# Side-chain swaps in a nanobody against an NTF2 family protein

A tryptophan carried on a helix is the landmark of the site examined here, on a nuclear transport factor 2 (NTF2) family protein from Actinomycetota. Other aromatic residues keep it company, and strands and loops bearing both hydrophobic and charged side chains complete the surface. The binder is a nanobody (VHH). All structures and binding outcomes below are computed predictions, not measurements.

Target sequence: MSVHDDLLELERAAWKAFSSDGDSAAAFYEQVLARHVLMLLPGGLVIDDRAQIVDSMRGAPWTSFELSNERVLQLTEGSAVGAYQATARRGKSDYTALFNSTYVREGDSWRLAVHQQTPV

Starting nanobody sequence: QVQLVESGGGLVQAGGSLTLSCVASGRTSSNNLMGWFRQAPGKEREFVAAIFGSRGSTNYADSVKGRFTISRDDAKNTVYLQMNSLKPEETAVYYCAAKLDLFDIYNEDDYEYWGQGTQVTVSS

A model of the two together, with the target as the first chain:
């Protein structure tokens, strides 16, 4: 499997977890986060605490999502960026943003080190 | 199951200050995104400010930046909105709201829990 496929599979798995329930999303992130993490989120929110990041994933599930314009940029043998647009819906909410997820290799696994959302 | 109760509203002269409080009860966490919205008579409800996390990451609507400050006291499960240099157009019902995740912080439709609101009236 290419790095491209690996990263996009991870991002799709994250969105499936976001769309099931908050405990599933939190469990997914607990396993996928790198040792050191940074999230830059809408409204200038910055989070670097693993426990807070995992708990912030316990939101209401999305009822649908669509990823588009997927790109992967491999920076080094052990670091790569997945980027895409997501559109997601729940209740009356319709959220669209550009996503940047930077993964690093820790052993044999890709782990999420940096995550950024840019709402459109 | 989060209940939100606002307090601290009232009548204030233009240029004055007021502090709103929002007490949360039930299943609460420092990981909730807590926000304030307001609705003036005849207008749509609008975002005012939000706070997340123990380090207090904050965001403000452009119209209130520099005059309003959102803060939290986790020991009391309370979020505050300090409003300084109040203007008559800020007369509104102010609502506390909460959600568990950090998606789409400006959209009122994405907030899961709401208080009943507290009236703020700014007289000229």
């Amino acid at each position: 499997m290419s790095v491209h496929d690996d990263l996009l599979e991870l991002e799709r798995a994250a969105w499936k977890a976001f769309s099931s329930d908050g405990d599933s999303a939190a469990a997914f992130y607990e396993q996928v986060l790198a040792r050191h993490v940074l999230m830059l989120l809408p409204g200038g929110l910055v989070i670097d605490d693993r426990a807070q990041i995992v708990d912030s994933m316990r939101g209401a599930p999305w009822t649908s999502f669509e990823l588009s314009n997927e790109r992967v940029l491999q920076l080094t043998e052990g670091s790569a960026v997945g980027a895409y647009q997501a559109t997601a819906r729940r209740g009356k909410s319709d959220y669209t943003a550009l996503f940047n997820s930077t993964y690093v290799r820790e052993g044999d696994s890709w782990r999420l080190a940096v995550h950024q959302q840019t709402p459109v | 199951q989060v209940q939100l109760v606002e307090s601290g509203g009232g009548l204030v002269q233009a240029g004055g200050s007021l502090t709103l409080s929002c007490v949360a009860s039930g299943r609460t966490s420092s990981n909730n995104l807590m926000g304030w919205f307001r609705q003036a008579p005849g207008k749509e409800r609008e975002f005012v400010a939000a706070i997340f996390g123990s380090r207090g990451s904050t965001n403000y609507a452009d119209s209130v930046k520099g005059r309003f400050t959102i803060s939290r006291d986790d020991a009391k499960n309370t979020v505050y909105l300090q409003m300084n240099s109040l203007k008559p157009e800020e007369t509104a019902v102010y609502y506390c709201a909460a959600k568990l995740d950090l998606f789409d912080i400006y959209n009122e439709d994405d907030y899961e829990y709401w208080g009943q609101g507290t009236q703020v009236t700014v007289s000229s």

Residues are numbered sequentially along each chain, not by an antibody scheme. Swaps are always in the binder, and target residues are identified as such. Each mutant is built on and compared with the current lead, initially the starting nanobody.

## 1. Ser57Gln

Ser57, in CDR2, rests against target Leu45 and hydrogen-bonds to the backbone of target Val46. If Ser57Gln is tested, it is predicted to come out ahead of the current lead, and it is carried forward.

Glutamine keeps the hydrogen bond but gives up the Leu45 contact, while binder Phe52 gains contact with target Gln52. A longer polar side chain may reach the strand's backbone more comfortably, although the contacts alone do not clearly explain the gain.

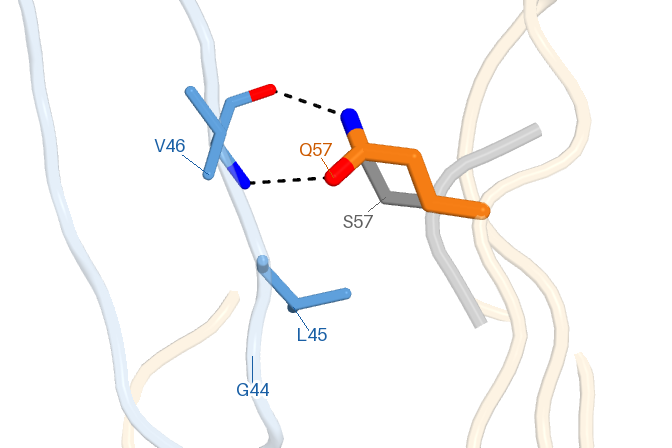
Ser57Gln beside target Gly44, Leu45 and Val46, with the old side chain in gray, the new one in orange and target residues in blue. Throughout, dashed lines are the polar contacts of just the one model drawn; the text follows the consensus of the predictions, so the two can differ.

## 2. Asn31Gln, Lys99Val, Leu102Trp and Asn107Thr

Asn31, in CDR1, hydrogen-bonds to target Gln52 and Asp55. In CDR3, Lys99 lies near the like-charged target Arg90, Leu102 nestles among target Leu41, Leu45, Ile47 and Ser56, and Asn107 grazes target Ser93 and Asp94. Relative to the current lead, these swaps are predicted to make the nanobody a far poorer binder, and they are discarded.

The mutant cannot be placed reliably on the target, so its contacts are unknown. Tryptophan may be too bulky for the space leucine fills, but no swap is tested alone.

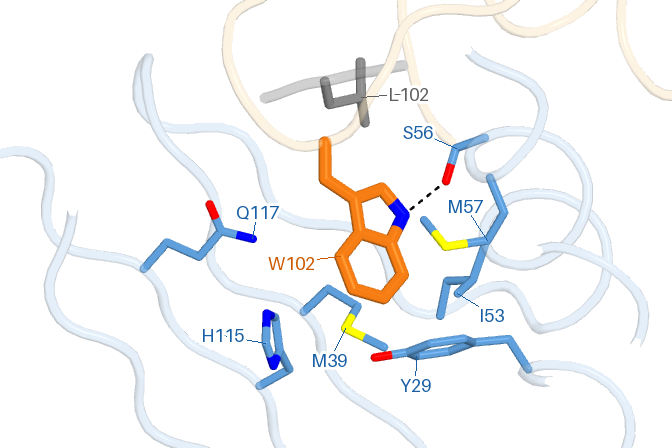
Leu102Trp with target Tyr29, Met39, Ile53, Ser56, Met57, His115 and Gln117.

## 3. Phe52Tyr, Arg55Ser, Asn59Leu and Phe103Met

In CDR2, Phe52 touches target Ile47 and Gln52, Arg55 forms a salt bridge with target Asp48, and Asn59 hydrogen-bonds to the backbone of target Gly43. Phe103, in CDR3, sits among target Phe18, Trp62, Tyr95, Phe99 and Gln117. The mutant is expected to bind about as avidly as the current lead, which stays in place.

Ser55 loses the salt bridge, and Met103 no longer reaches target Phe99 or Gln117. However, Tyr52 adds a hydrogen bond to the backbone of target Gln52, Leu59 trades its hydrogen bond for contact with target Leu45, and binder Asp104 gains a hydrogen bond to target Ser93. Gains and losses plausibly cancel.

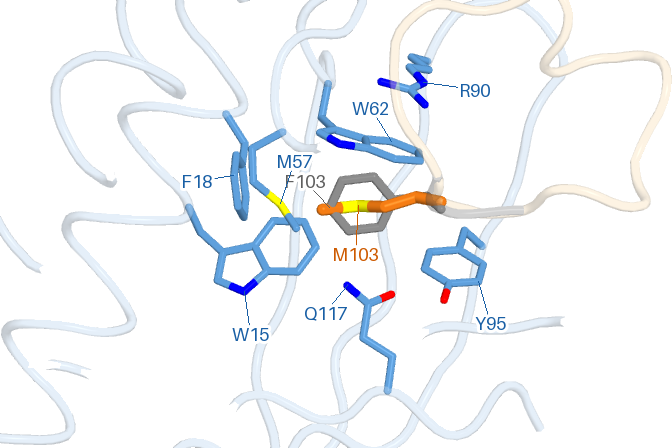
Phe103Met with target Trp15, Phe18, Met57, Trp62, Arg90, Tyr95 and Gln117.

## 4. Asp101Asn and Ile105Gly

Both positions lie in CDR3. Asp101 touches target Gly59 and pairs with target Arg90, while Ile105 brushes the target stretch of Pro42, Gly43 and Leu45. If the binder takes on these swaps, its predicted engagement is impaired, so neither is kept.

Neutral Asn101 forms no salt bridge, and Gly105 only skims target Tyr95. Binder Leu102 also loses target Leu41 and Ile47, although binder Phe52 and Phe103 pick up other hydrophobic contacts. The missing charge and the missing isoleucine side chain could both contribute.

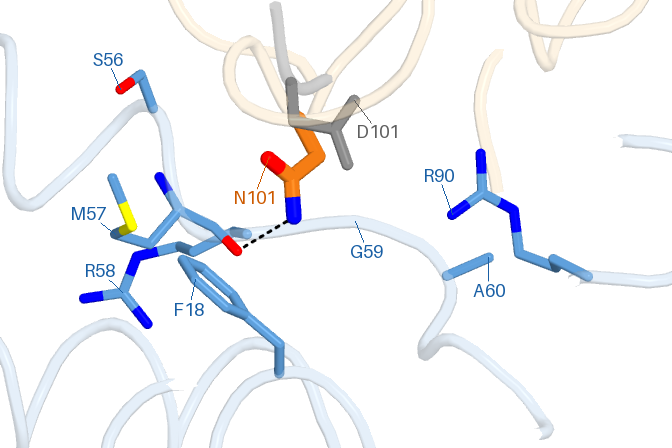
Asp101Asn with target Phe18, Ser56 through Ala60, and Arg90.

## 5. Tyr106Phe and Asp109Tyr

Within CDR3, Tyr106 lies against target Gly43, and Asp109 against target Lys92. The predicted effect of these swaps is a tighter hold on the target, and both enter the current lead.

Each new residue keeps its predecessor's partner, and binder Leu102 loses contact with target Ile47, so the contacts offer no obvious explanation. A tyrosine ring can lie along a lysine's hydrocarbon stem and attract its charged tip, which may help, but the two swaps cannot be credited separately.

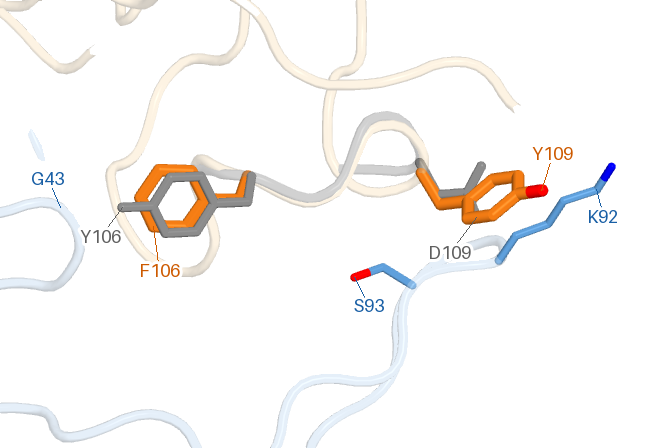
Asp109Tyr and Tyr106Phe with target Gly43, Lys92 and Ser93.

## 6. Asn31Ser, Asn32Tyr, Ser54Arg and Asp104Gly

Asn31 touches target Gln52 and hydrogen-bonds to target Asp55, and Asp104 leans on target Tyr95. Asn32 in CDR1 and Ser54 in CDR2 have no consistent partner. Carrying these swaps, the binder forms a modelled interaction stronger than that of the current lead, and all four are retained.

Arg54 makes a new salt bridge with target Asp49, next to the one between binder Arg55 and target Asp48. Ser31 preserves the bond to target Asp55, while Tyr32 and Gly104 make no lasting contact. Binder Leu102 regains target Ile47, and binder Tyr109 extends to target Ser93. Matching an acidic loop with a second arginine is a plausible benefit, though it is not isolated here.

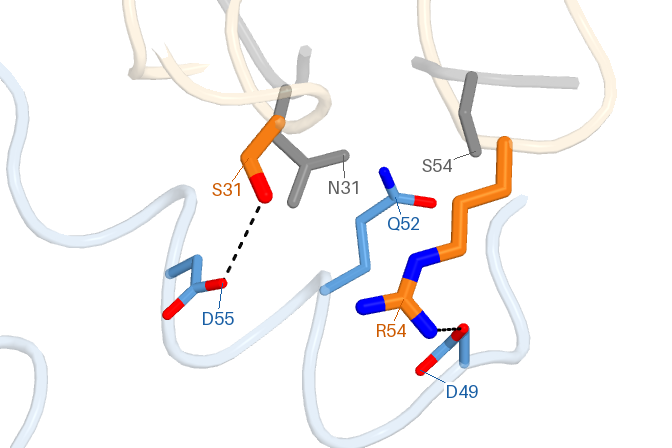
Asn31Ser and Ser54Arg with target Asp49, Gln52 and Asp55.

## 7. Ser31Thr and Ile105Asn

Ser31 hydrogen-bonds to target Asp55, and Ile105 now rests on target Gly43. If this pair is tested, it is expected to come out behind the current lead, and it is set aside.

Thr31 retains only a glancing contact with target Asp55, perhaps because its extra methyl group misdirects the hydroxyl. Asn105 leaves target Gly43 and just reaches target Tyr95. Either loss could account for the result.

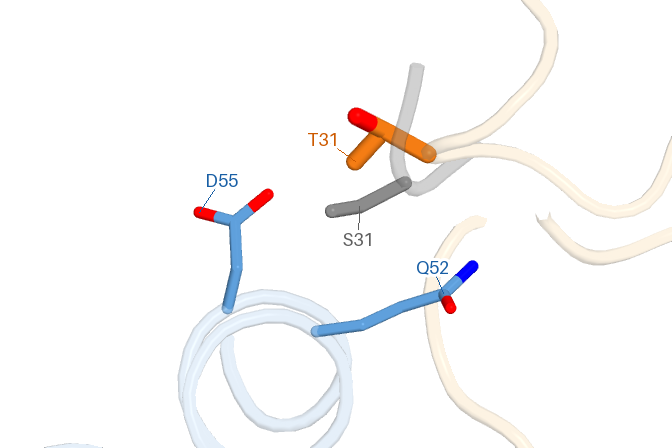
Ser31Thr with target Gln52 and Asp55.

## 8. Gln57Leu and Phe103Ile

Gln57 lies against target Val46 and hydrogen-bonds to its backbone. Phe103 is surrounded by target Trp15, Phe18, Trp62, Tyr95, Phe99 and Gln117, and its backbone bonds to that tyrosine. Relative to the current lead, the swaps yield a much poorer predicted binder and are dropped.

Leu57 touches target Leu45 but makes no hydrogen bond. Ile103 keeps only target Trp62 and Tyr95, and the bond from binder Ser31 to target Asp55 disappears. A short, branched side chain probably underfills the aromatic pocket, although the loss at position 57 may share the blame.

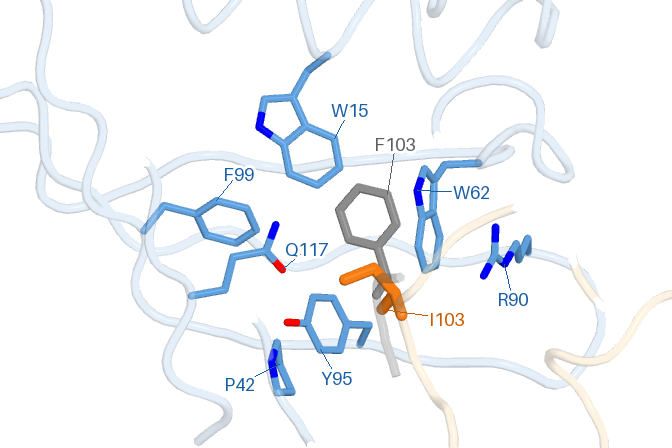
Phe103Ile with target Trp15, Pro42, Trp62, Arg90, Tyr95, Phe99 and Gln117.

## 9. Gln57Ser

This swap restores the starting residue where Gln57 holds the backbone of target Val46. The binder with Gln57Ser is predicted to bind less avidly than the current lead, so glutamine stays.

Here serine merely grazes target Gly44. It did make the hydrogen bond in the starting design, which suggests that it can reach the strand but does so less dependably than glutamine.

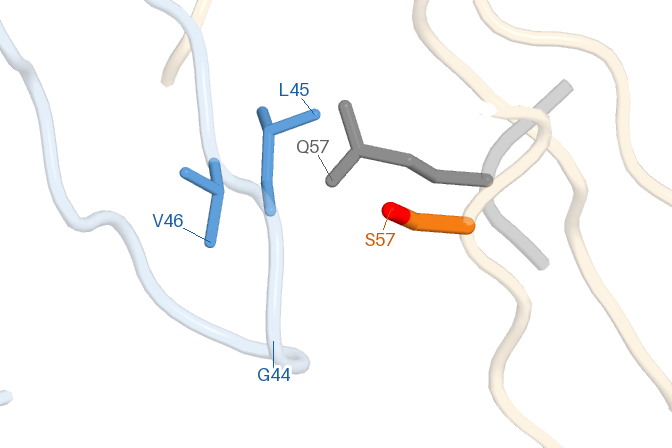
Gln57Ser with target Gly44, Leu45 and Val46.

## 10. Phe106Leu and Asn107Ser

Phe106 covers target Gly43, and Asn107 has a marginal contact with target Ser93. With these swaps, modelled engagement of the target is impaired, and the current lead stands.

Neither smaller residue keeps a consistent contact. Glycine leaves the target backbone exposed, which may suit a flat ring such as tyrosine or phenylalanine better than leucine. A contribution from Asn107Ser cannot be excluded.

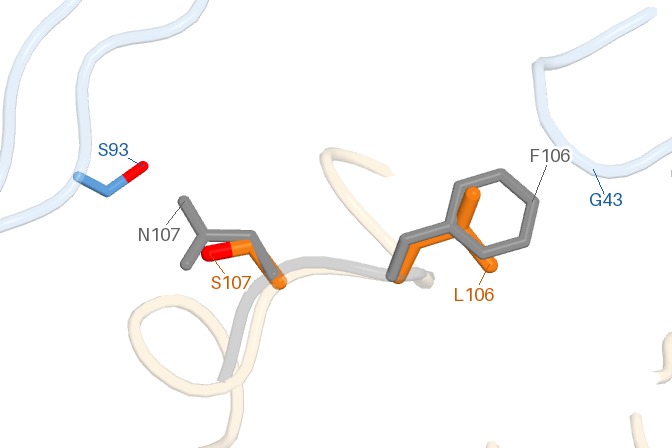
Phe106Leu and Asn107Ser with target Gly43 and Ser93.

## 11. Tyr109Val

Tyr109 spans target Lys92 and Ser93. The computed effect of Tyr109Val is a much looser hold, and tyrosine is retained.

Valine keeps target Ser93 but loses Lys92, which both aspartate and tyrosine touch. Binder Asp110 also loses its salt bridge with target Arg90, and binder Glu112 parts from target Ala60. Contact with the lysine may therefore steady this whole end of CDR3.

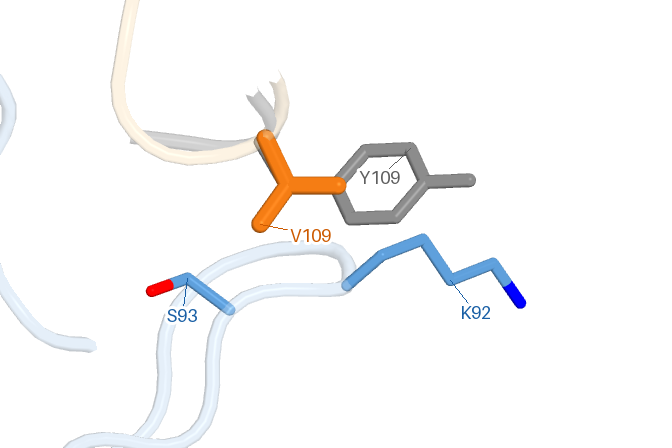
Tyr109Val with target Lys92 and Ser93.

## 12. Phe52Lys and Arg54His

Phe52 lies across target Leu45, Ile47 and Gln52, and Arg54 pairs with target Asp49. Carrying both swaps, the binder forms a predicted interaction far weaker than that of the current lead, and neither is adopted.

No trustworthy binding geometry emerges. Lysine would bring a charge to a hydrophobic patch that accommodates phenylalanine or tyrosine, while histidine, short and mostly neutral, would be a poor partner for the aspartate. Their separate effects are unknown.

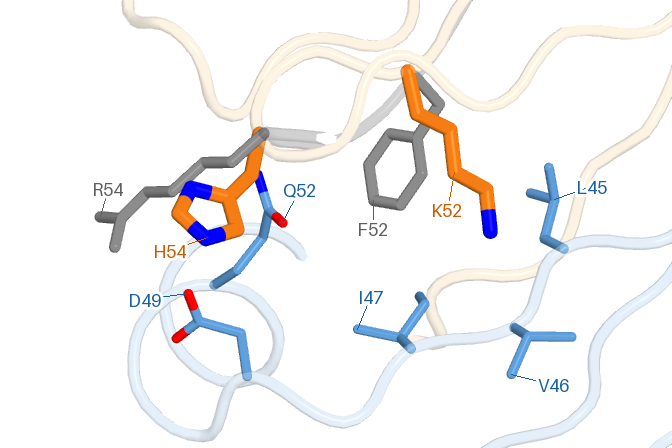
Phe52Lys and Arg54His, laid onto the earlier design's pose, with target Leu45, Val46, Ile47, Asp49 and Gln52.

## 13. Ile105Asn

Ile105, which rests on target Gly43, is now changed alone. If Ile105Asn is tested, it is predicted to fall behind the current lead, so isoleucine stays.

Asparagine finds no stable partner, and a new hydrogen bond from the backbone of binder Leu102 to target Gln117 evidently does not compensate. Together with mutants 4 and 7, this suggests a preference for hydrophobic bulk here. It also means Ser31Thr need not be the cause of the decline in mutant 7.

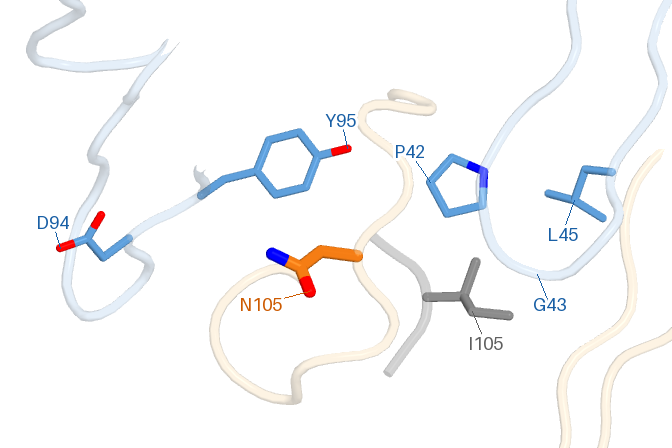
Ile105Asn with target Pro42, Gly43, Leu45, Asp94 and Tyr95.

## 14. Leu33Gly

Leu33, in CDR1, makes only fleeting contact with target Leu45. Relative to the current lead, Leu33Gly is expected to make a far poorer binder, and it is not kept.

The direct loss is small, but binder Ser31 gives up its hydrogen bond to target Asp55, and binder Asp110 its salt bridge with target Arg90. Binder Lys99 moves clear of that arginine, without rescuing the mutant. Leucine probably supports the binding loops, which glycine leaves freer to shift.

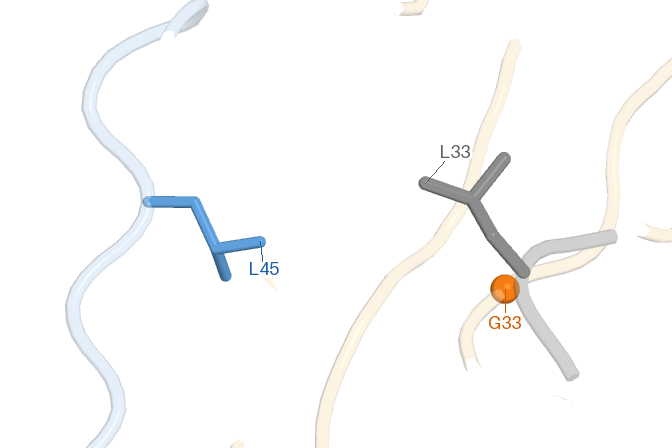
Leu33Gly with target Leu45.

## 15. Glu112Tyr

Glu112, late in CDR3, lies against target Gly59 and Ala60. The binder with Glu112Tyr is predicted to bind much less avidly than the current lead, so glutamate remains.

Tyrosine keeps both contacts and even adds a hydrogen bond to the backbone of target Ala60, so the contacts do not explain the drop. One possibility is that negative charge matters in the neighborhood of target Arg90, even without a direct salt bridge.

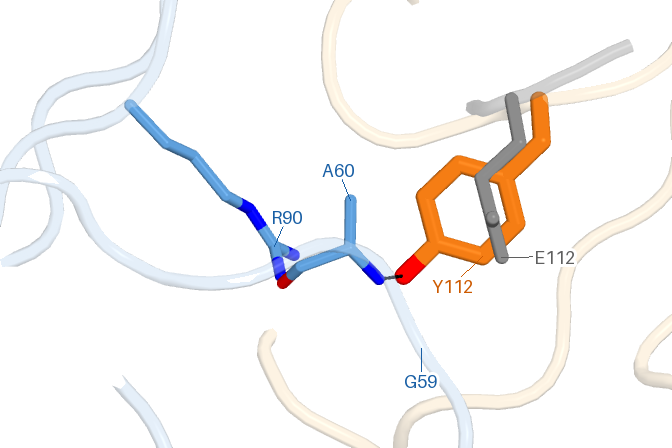
Glu112Tyr with target Gly59, Ala60 and Arg90.

## 16. Asp110Ser

Asp110, in CDR3, forms a salt bridge with target Arg90 and a hydrogen bond to target Ser93. If the binder takes on Asp110Ser, its predicted engagement is severely impaired, and the swap is rejected.

Serine makes neither bond and only brushes both residues. Since nothing else is swapped, the carboxylate appears to be an important anchor.

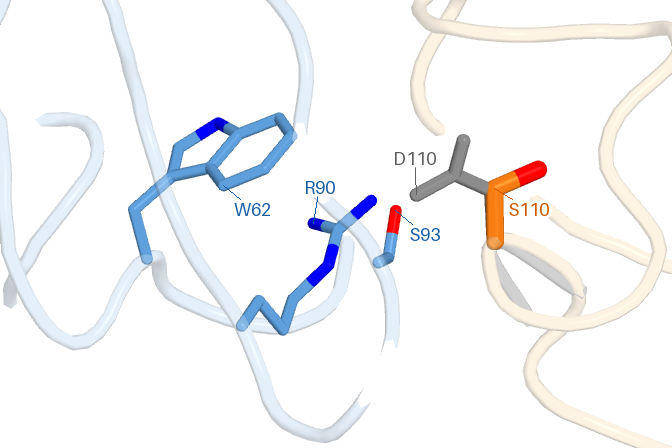
Asp110Ser with target Trp62, Arg90 and Ser93.

## The resulting design

The best design overall is mutant 6, which carries Asn31Ser, Asn32Tyr, Ser54Arg, Ser57Gln, Asp104Gly, Tyr106Phe and Asp109Tyr. It is predicted to bind far better than the starting nanobody, and its interface is modelled with confidence.

Final nanobody sequence: QVQLVESGGGLVQAGGSLTLSCVASGRTSSSYLMGWFRQAPGKEREFVAAIFGRRGQTNYADSVKGRFTISRDDAKNTVYLQMNSLKPEETAVYYCAAKLDLFGIFNEYDYEYWGQGTQVTVSS

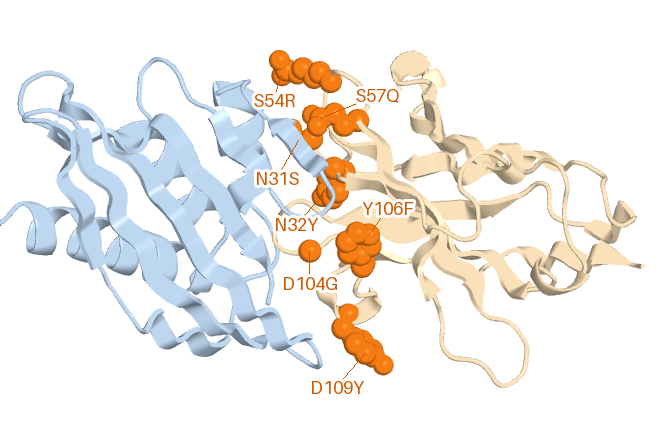
The whole final complex, with the target in pale blue, the binder in pale orange and side chains that differ from the start as orange spheres.

## What the target wants from a binder

The predictions favor a hydrophobic CDR3 tip, with binder Phe103 in the aromatic pocket around target Trp15 and binder Leu102 against target Leu41, Leu45 and Ile47. Methionine at 103 is tolerated in one combination. Binder Ile105 and an aromatic ring at 106 cover target Gly43, and another ring at 52 covers target Leu45 and Ile47.

Around this core, the predictions favor complementary charge. Binder Asp110 and Asp101 meet target Arg90, while binder Arg54 and Arg55 meet target Asp49 and Asp48. Binder Gln57 bonds to the backbone of target Val46, binder Ser31 bonds to target Asp55, and binder Tyr109 lies against target Lys92.

The clearest changes to avoid, each modelled alone, are removing the acid at binder position 110, replacing binder Glu112 with tyrosine, shortening position 57 to serine or 109 to valine, placing asparagine at 105, and stripping away the side chain of binder Leu33. Tryptophan at 102, isoleucine at 103 and lysine at 52 are also suspect, although each appears only alongside other swaps.